The target was a carrier domain-containing protein from Sphingobacteriaceae.

Target sequence: MTIKEALTTKAENLSLSSAKVELALYEANFDGATEYNAELQGMQLDLVYVTLLLESISVSEVREDDVSIKFTSDLKGIVSAIMRKWGLVDPFAPARPTVKQKQIW

Starting nanobody, numbered sequentially along its chain: EVQLVESGGGLVQAGESLRLSCAASGSTDFIYYMGWYRQPPGKQREGVAAIIGFHMTIYAESVKGRFAISKANAKNTVYLQMNSLRPEDTAVYYCKVGREYGSYWGQGTQVTVSS

Here is the predicted structure of the unmutated complex.
């Protein structure tokens, strides 16, 4: 599959226009028409998706209704999971880490 | 291959400020992620702040409002402005950059905040 097809599939929950997908790829220096290689390009494409998620969170938080709150919470969970997958800064990390060394004992 | 040089660490008193710098050189095309991490004494390394893509900034909750990340686009340099420092901010601070085919770490710079 192409890089554009891959990002379109990842971001289908955001209902983005084709133009928005193309712009996001352009800003990340991707040629959307080239073959997607998940082993080599997976982190950067996931980060492009994270920028789209963060933008959508920012817009949705302005509305302050029940549907927007649940939608925003779902998107924050996705951001957190992606950032943890790659060992990156997680802006929505829980404040209470369990001490894993106790469990190893 | 990317080389990272951190600077700006030191010993300061609580309530003071420091500015850390991380200069990236080498194959710096396609750097999409630049971030700061810290490792407090006897603890695991934790994320502090990052810039994703062109201008998206993110922060750990513990530093939000006190720390500011920025970059000088022409120099592939990321800065961490640390204000209202507390003893619990004492750590070795590391710069990390991510590009298309991997990520790279700096060697770290010590920040010590005395009470």
């Amino acid at each position: 599959m192409t890089i554009k097809e891959a990002l379109t599939t990842k971001a289908e929950n955001l209902s983005l226009s084709s133009a928005k997908v193309e712009l996001a790829l352009y800003e990340a220096n991707f040629d959307g028409a080239t073959e997607y290689n998940a082993e080599l390009q997976g982190m950067q494409l996931d980060l492009v998706y994270v920028t789209l998620l963060l933008e959508s969170i920012s817009v949705s938080e302005v509305r302050e209704d029940d549907v927007s709150i649940k939608f925003t919470s779902d998107l924050k969970g996705i951001v957190s999971a992606i950032m943890r997958k790659w060992g990156l800064v997680d802006p929505f990390a829980p404040a209470r880490p369990t001490v894993k060394q106790k469990q190893i004992w | 291959e990317v080389q990272l040089v951190e600077s700006g660490g030191g010993l300061v008193q609580a309530g003071e400020s420091l500015r850390l710098s991380c200069a990236a050189s080498g194959s710096t095309d396609f750097i999409y992620y630049m971030g700061w991490y810290r490792q407090p004494p006897g603890k695991q390394r934790e994320g502090v702040a990052a810039i994703i893509g062109f201008h998206m900034t993110i922060y750990a909750e513990s530093v939000k409002g006190r720390f500011a990340i920025s970059k000088a686009n022409a120099k592939n340099t990321v800065y961490l402005q640390m204000n209202s420092l507390r003893p619990e901010d004492t750590a070795v601070y590391y710069c990390k950059v991510g590009r298309e085919y991997g990520s790279y770490w700096g060697q770290g710079t010590q920040v010590t905040v005395s009470s």

All structures and effects on binding described here were computed, and none was measured.

## Variant 1

Y32->S + E100->Y was predicted to impair binding relative to the starting design, which remained the current lead. In CDR1, Y32 had rested against target A28, Q44, L47, V48 and T51, whereas serine reached only Q44. Binder F30 also lost target N29. The new CDR3 tyrosine packed against target L40, which glutamate had only grazed, but apparently could not compensate.

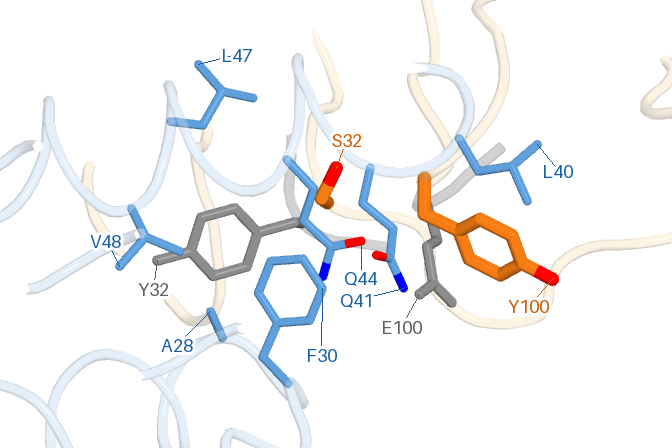
Y32->S + E100->Y near target A28, L40, Q44 and L47, with old side chains gray, new ones orange and target residues blue. In every panel, a dashed line is a polar contact in that particular model; a bond that most other predictions lack is treated as absent in the text.

## Variant 2

Y32->G + Y33->R was predicted to impair binding severely, and the complex could not be modelled with confidence. Binder Y33 had lain against target L47 and L88 and hydrogen-bonded to the V89 backbone. Removing both CDR1 rings while placing a charge beside leucines probably undermined this hydrophobic patch.

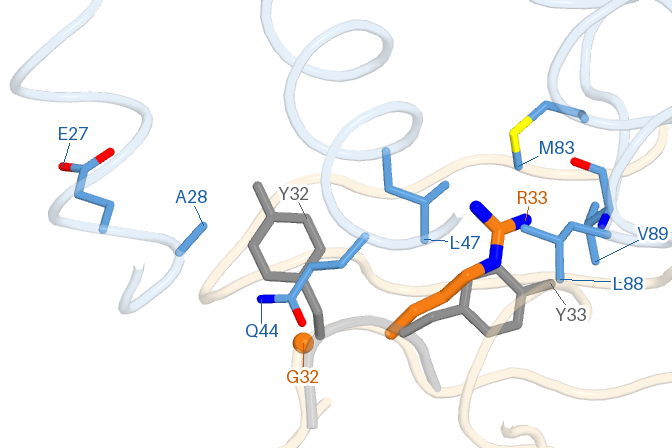
Y32->G + Y33->R laid onto the earlier pose, beside target Q44, L47, L88 and V89.

## Variant 3

For I58->N + G102->D, binding was predicted to be greatly impaired, and no reliable pose emerged. I58 in CDR2 had covered target V89 and P91, a nonpolar surface likely to suit asparagine poorly. G102 in CDR3 had only brushed target M43, although adding a charge there may also have mattered.

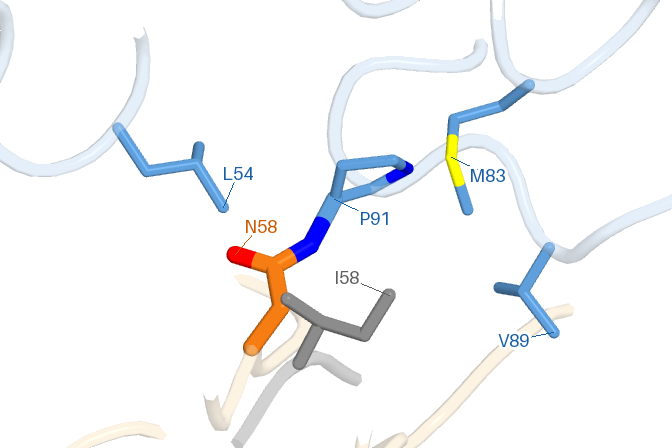
I58->N with target L54, M83, V89 and P91.

## Variant 4

Y33->F + E100->L was predicted to impair binding strongly, leaving the nanobody's placement uncertain. Phenylalanine retained the ring of binder Y33 but lacked the hydroxyl that presumably bonded to the target V89 backbone. Binder E100 had made only marginal contacts, so the hydroxyl was a plausible cause, though it was not tested alone.

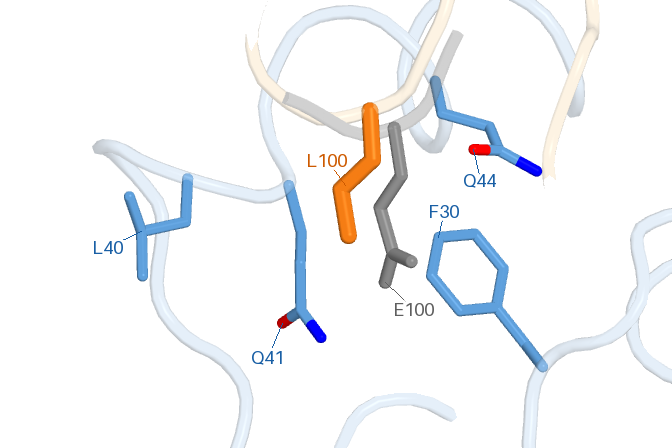
E100->L laid onto the earlier pose, near target F30, L40, Q41 and Q44.

## Variant 5

The CDR1 pair F30->L + Y32->Q was predicted to impair binding. Leucine gave up the contact with target N29 and only skimmed Q44, while glutamine retained just Q44 from the broad footprint of tyrosine. Binder I52 also separated from target T51. The smaller side chains seemed to cover the target helices less well than the rings.

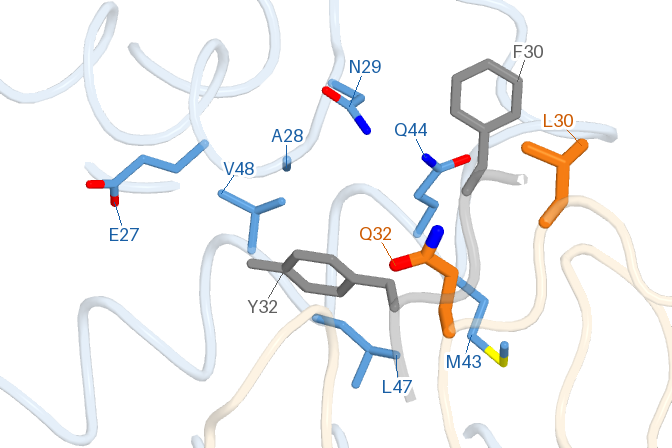
F30->L + Y32->Q beside target A28, N29, Q44, L47 and V48.

## Variant 6

F54->G + Y101->D was predicted to improve binding, and this variant became the current lead. F54 in CDR2 had lacked a stable partner, and glycine lightly touched target E27 and A28. In CDR3, aspartate gave up the packing of Y101 against target L40.

Elsewhere, binder I52 gained target V50, binder Y32 exchanged target A28 and V48 for M43, and binder F30 lost target N29. Removing bulk may have let the loops settle differently, but these mixed changes did not clearly explain the gain.

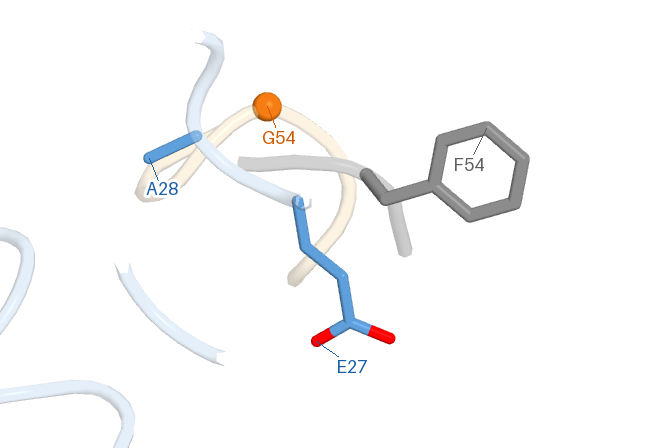
F54->G with target E27 and A28.

## Variant 7

Against the new lead, Y32->L + M56->Y was predicted to impair binding markedly. Leucine contacted target A28, Q44 and L47, where tyrosine had met M43, Q44 and L47. In CDR2, Y56 kept methionine's contacts with target T51, L54 and E55 and added a hydrogen bond to the T51 backbone.

However, the nanobody shifted. Its Y33 and I52 gained target M83, and Y33 bonded to the V89 backbone, but Y33 lost L47 and I52 lost V50 and T51. The lost helix packing may have outweighed the additions.

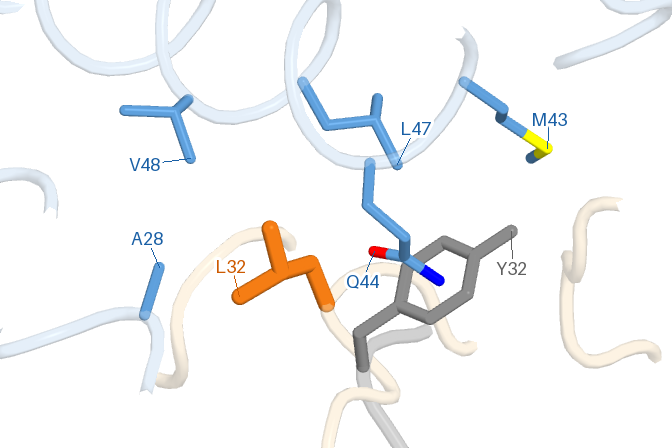
Y32->L among target A28, M43, Q44, L47 and V48.

## Variant 8

Y33->F + I58->Q was predicted to impair binding severely and yielded no dependable model. Binder Y33 had contacted target M43, L47 and L88, and binder I58 had contacted V89. The result echoed variants 3 and 4, consistent with a need for the tyrosine hydroxyl, a nonpolar residue at position 58, or both.

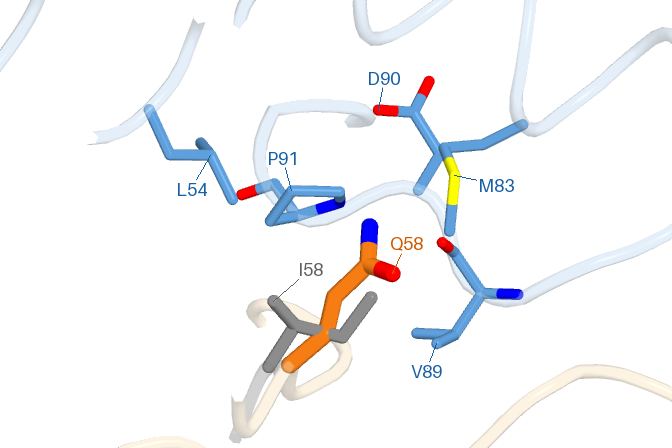
I58->Q laid onto the earlier pose, near target L54, M83, V89 and P91.

## Variant 9

With G53->R + M56->F in CDR2, binding was predicted to be heavily impaired. Arginine leaned on target T51, which glycine had scarcely reached, and phenylalanine preserved methionine's contacts with target T51, L54 and E55. Binder I52 lost target V50, but the contacts changed too little to explain so large an effect. As in variant 7, a rigid ring may have fitted less well than flexible methionine.

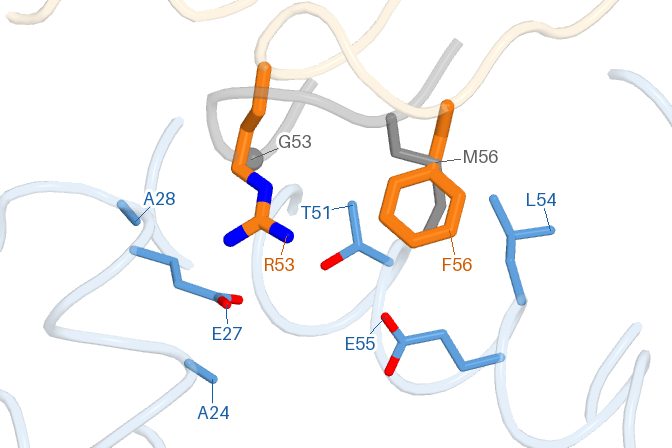
G53->R + M56->F beside target E27, A28, T51, L54 and E55.

## Variant 10

Y32->P + M56->L was predicted to impair binding greatly, and the binding mode was unresolved. The substitutions removed the ring lying on target M43, Q44 and L47 and shortened the side chain facing target T51, L54 and E55. Proline may also have distorted the CDR1 backbone.

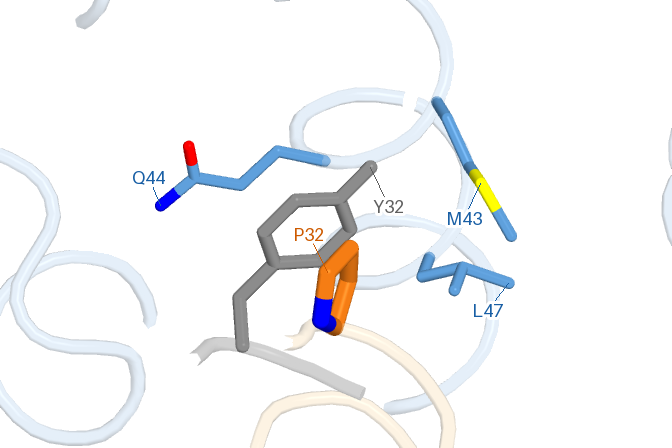
Y32->P with target M43, Q44 and L47.

## Variant 11

Y33->M + K96->R was predicted to impair binding sharply. Methionine kept target L47 and L88 but lost M43. At the base of CDR3, arginine made only glancing contacts around target W86 and L88, much as lysine had. These modest differences left the size of the effect unexplained, although every variant replacing binder Y33 so far had fared poorly.

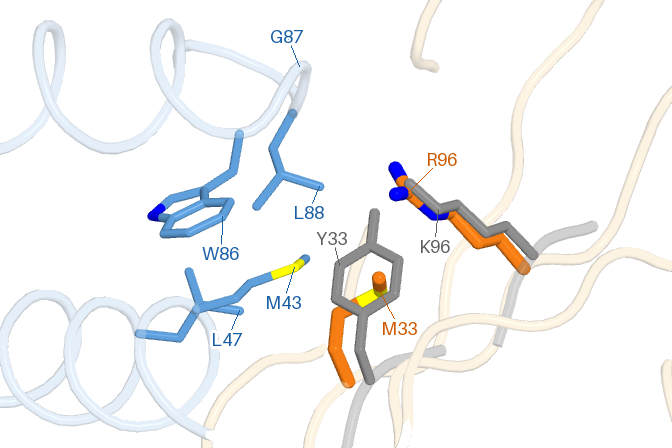
Y33->M + K96->R near target M43, L47, W86, G87 and L88.

## Variant 12

F30->Y + G53->L was predicted to impair binding. Neither ring at binder position 30 held a stable contact, while leucine packed against target A28, L47 and V48, going beyond glycine's faint contacts. The pose moved, and binder Y32, Y33 and framework Y37 gained hydrogen bonds to target Q44 and the V89 and G87 backbones, respectively. Both CDR1 tyrosines lost target L47 and binder I52 lost V50, again suggesting that hydrogen bonds did not offset displaced packing.

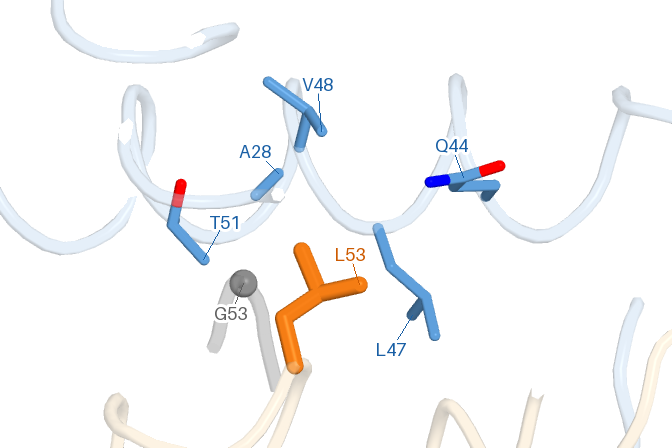
G53->L among target A28, Q44, L47, V48 and T51.

## Variant 13

For F30->Y + Y32->P, binding was predicted to be strongly impaired. Binder Y30 reached target Q44, and binder E100 gained target L40, Q41 and a hydrogen bond to the M43 backbone. Proline, however, only grazed target L47 where tyrosine had covered M43, Q44 and L47, and binder Y33 lost L47 too. The new contacts apparently could not replace that coverage.

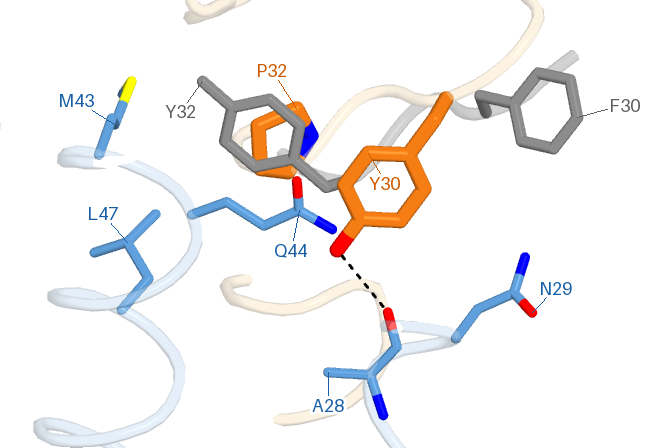
F30->Y + Y32->P beside target A28, N29, M43, Q44 and L47.

## Variant 14

D29->G + G53->L was predicted to improve binding, and both substitutions entered the current lead. Binder position 29 had no lasting contact before or after. Leucine settled against target A28, V48 and T51, a largely nonpolar patch that glycine had hardly touched. Binder F30 gained target A28 and N29, and binder E100 hydrogen-bonded to N29, although binder I52 lost V50.

The same leucine had appeared in variant 12, so the accompanying substitution mattered. Glycine at position 29 may have let CDR1 accommodate it, or Y30 may have been the earlier liability.

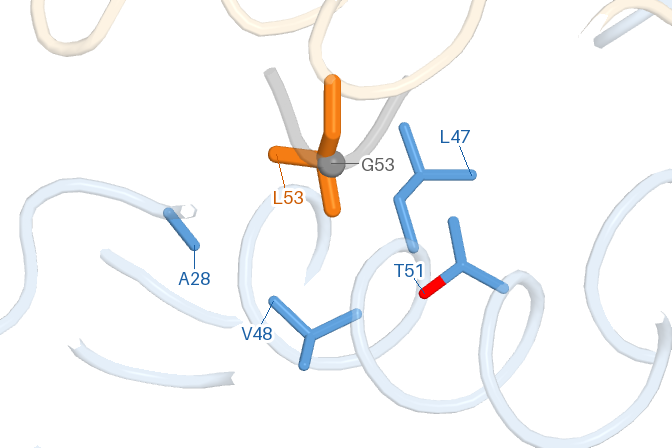
G53->L with target A28, L47, V48 and T51.

## Variant 15

I58->K + E100->S was predicted to impair binding drastically relative to the updated lead, and no trustworthy pose was obtained. Lysine put a charge where isoleucine had covered target V89 and P91, and serine replaced the glutamate bonded to target N29. Either could have contributed, but a polar residue at position 58 had again accompanied a large loss.

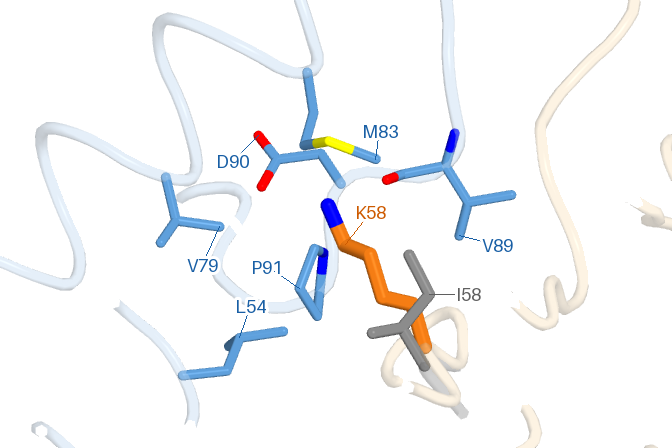
I58->K laid onto the earlier pose, near target M83, V89, D90 and P91.

## Variant 16

H55->R + G98->V was predicted to improve binding and was carried into the current lead. In CDR2, arginine turned histidine's faint contact with target E55 into a salt bridge. In CDR3, valine packed against target M43, where glycine had held no stable contact. Binder Y32 lost target L47 but gained target A28 and F30, with a hydrogen bond to the A28 backbone. Charge pairing and added nonpolar contact were both plausible contributors, and their shares could not be separated.

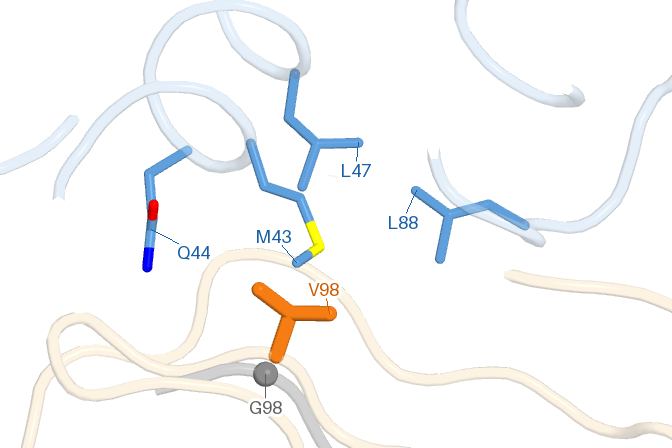
G98->V beside target M43, Q44, L47 and L88.

## Variant 17

The CDR2 pair A50->N + I58->V was predicted to impair binding severely. Both positions still touched target V89, and valine retained P91. Binder R55 gained a salt bridge to target E27, while binder Y32 lost target A28 and F30, including its hydrogen bond. A polar amide and a shorter side chain may have matched V89 less well, though the contacts only partly explained the result.

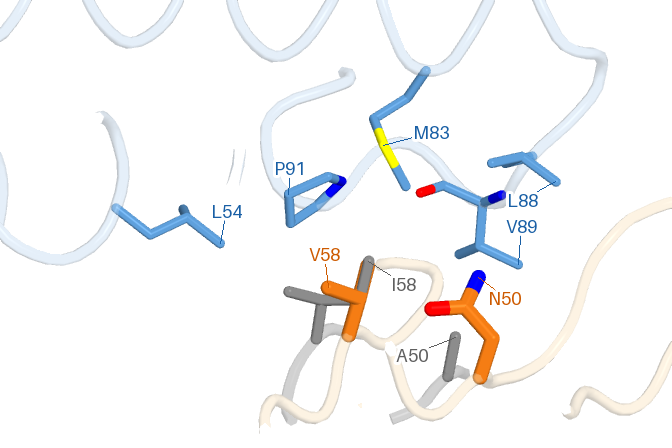
A50->N + I58->V near target L54, M83, L88, V89 and P91.

## Variant 18

F30->L + R99->M was predicted to impair binding. Leucine only skimmed target A28 and N29, on which phenylalanine had rested, and the hydrogen bond from the binder R99 backbone to target Q44 disappeared. Binder Y32 again lost target A28 and F30. New contacts from binder L53 to target L47 and from binder R55 to target E27, including a salt bridge, appeared insufficient to compensate.

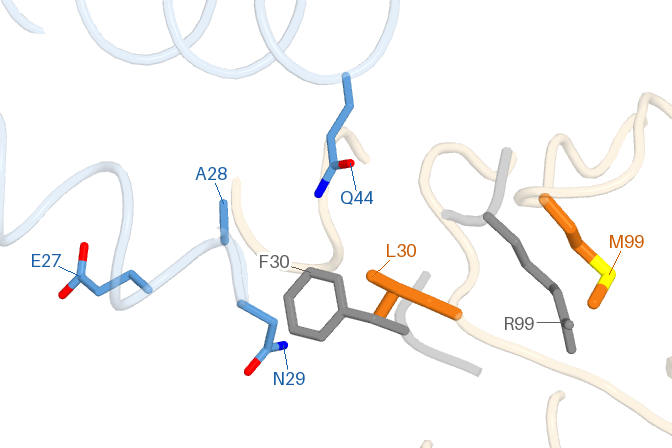
F30->L + R99->M with target E27, A28, N29 and Q44.

## Final design

Variant 16 was the best design overall, carrying D29->G + G53->L + F54->G + H55->R + G98->V + Y101->D. It was predicted to bind far better than the starting nanobody, and its interface was modelled with confidence.

Final sequence: EVQLVESGGGLVQAGESLRLSCAASGSTGFIYYMGWYRQPPGKQREGVAAIILGRMTIYAESVKGRFAISKANAKNTVYLQMNSLRPEDTAVYYCKVVREDGSYWGQGTQVTVSS

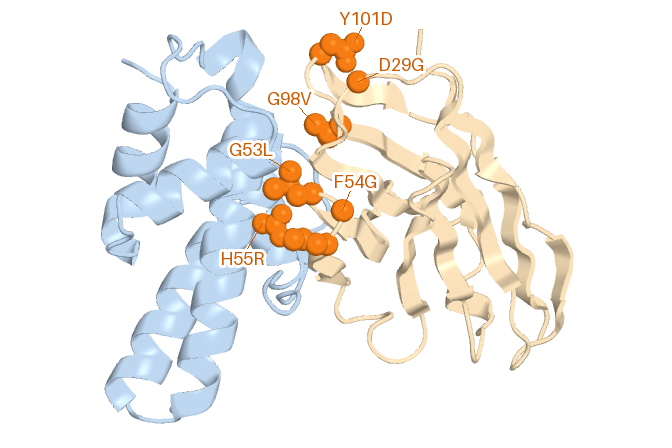
The final complex, with the target pale blue, the binder pale orange and side chains differing from the start shown as orange spheres.

## What the predictions favored

The predictions favored nonpolar coverage of the target's helical face and its L88 to P91 loop. Tyrosine was preferred at binder position 32, against target A28, F30 and Q44, and at position 33, against L47 and L88. Both combined packing with hydrogen bonds to the target backbone, as did framework Y37. Binder Y37 and I52, which lay on target L47 and T51, were never varied.

In CDR2, the preferred pattern was small A50 and aliphatic I58 over target V89, flexible M56 along target T51, L54 and E55, leucine at 53 when accompanied by G29, and arginine at 55 opposite target E55. Binder F30 on target A28 and N29, binder V98 on target M43, and CDR3 hydrogen bonds to target Q44 and N29 extended the interface. Binder G54 and D101 were favored as a pair despite making little contact.

The predictions argued against replacing binder F30, Y32 or Y33, placing polar residues at 50 or 58, or introducing rings at 56. Because substitutions always came in pairs, these preferences remained inferences. Extra hydrogen bonds were not rewarded when the nanobody shifted and lost packing around target L47.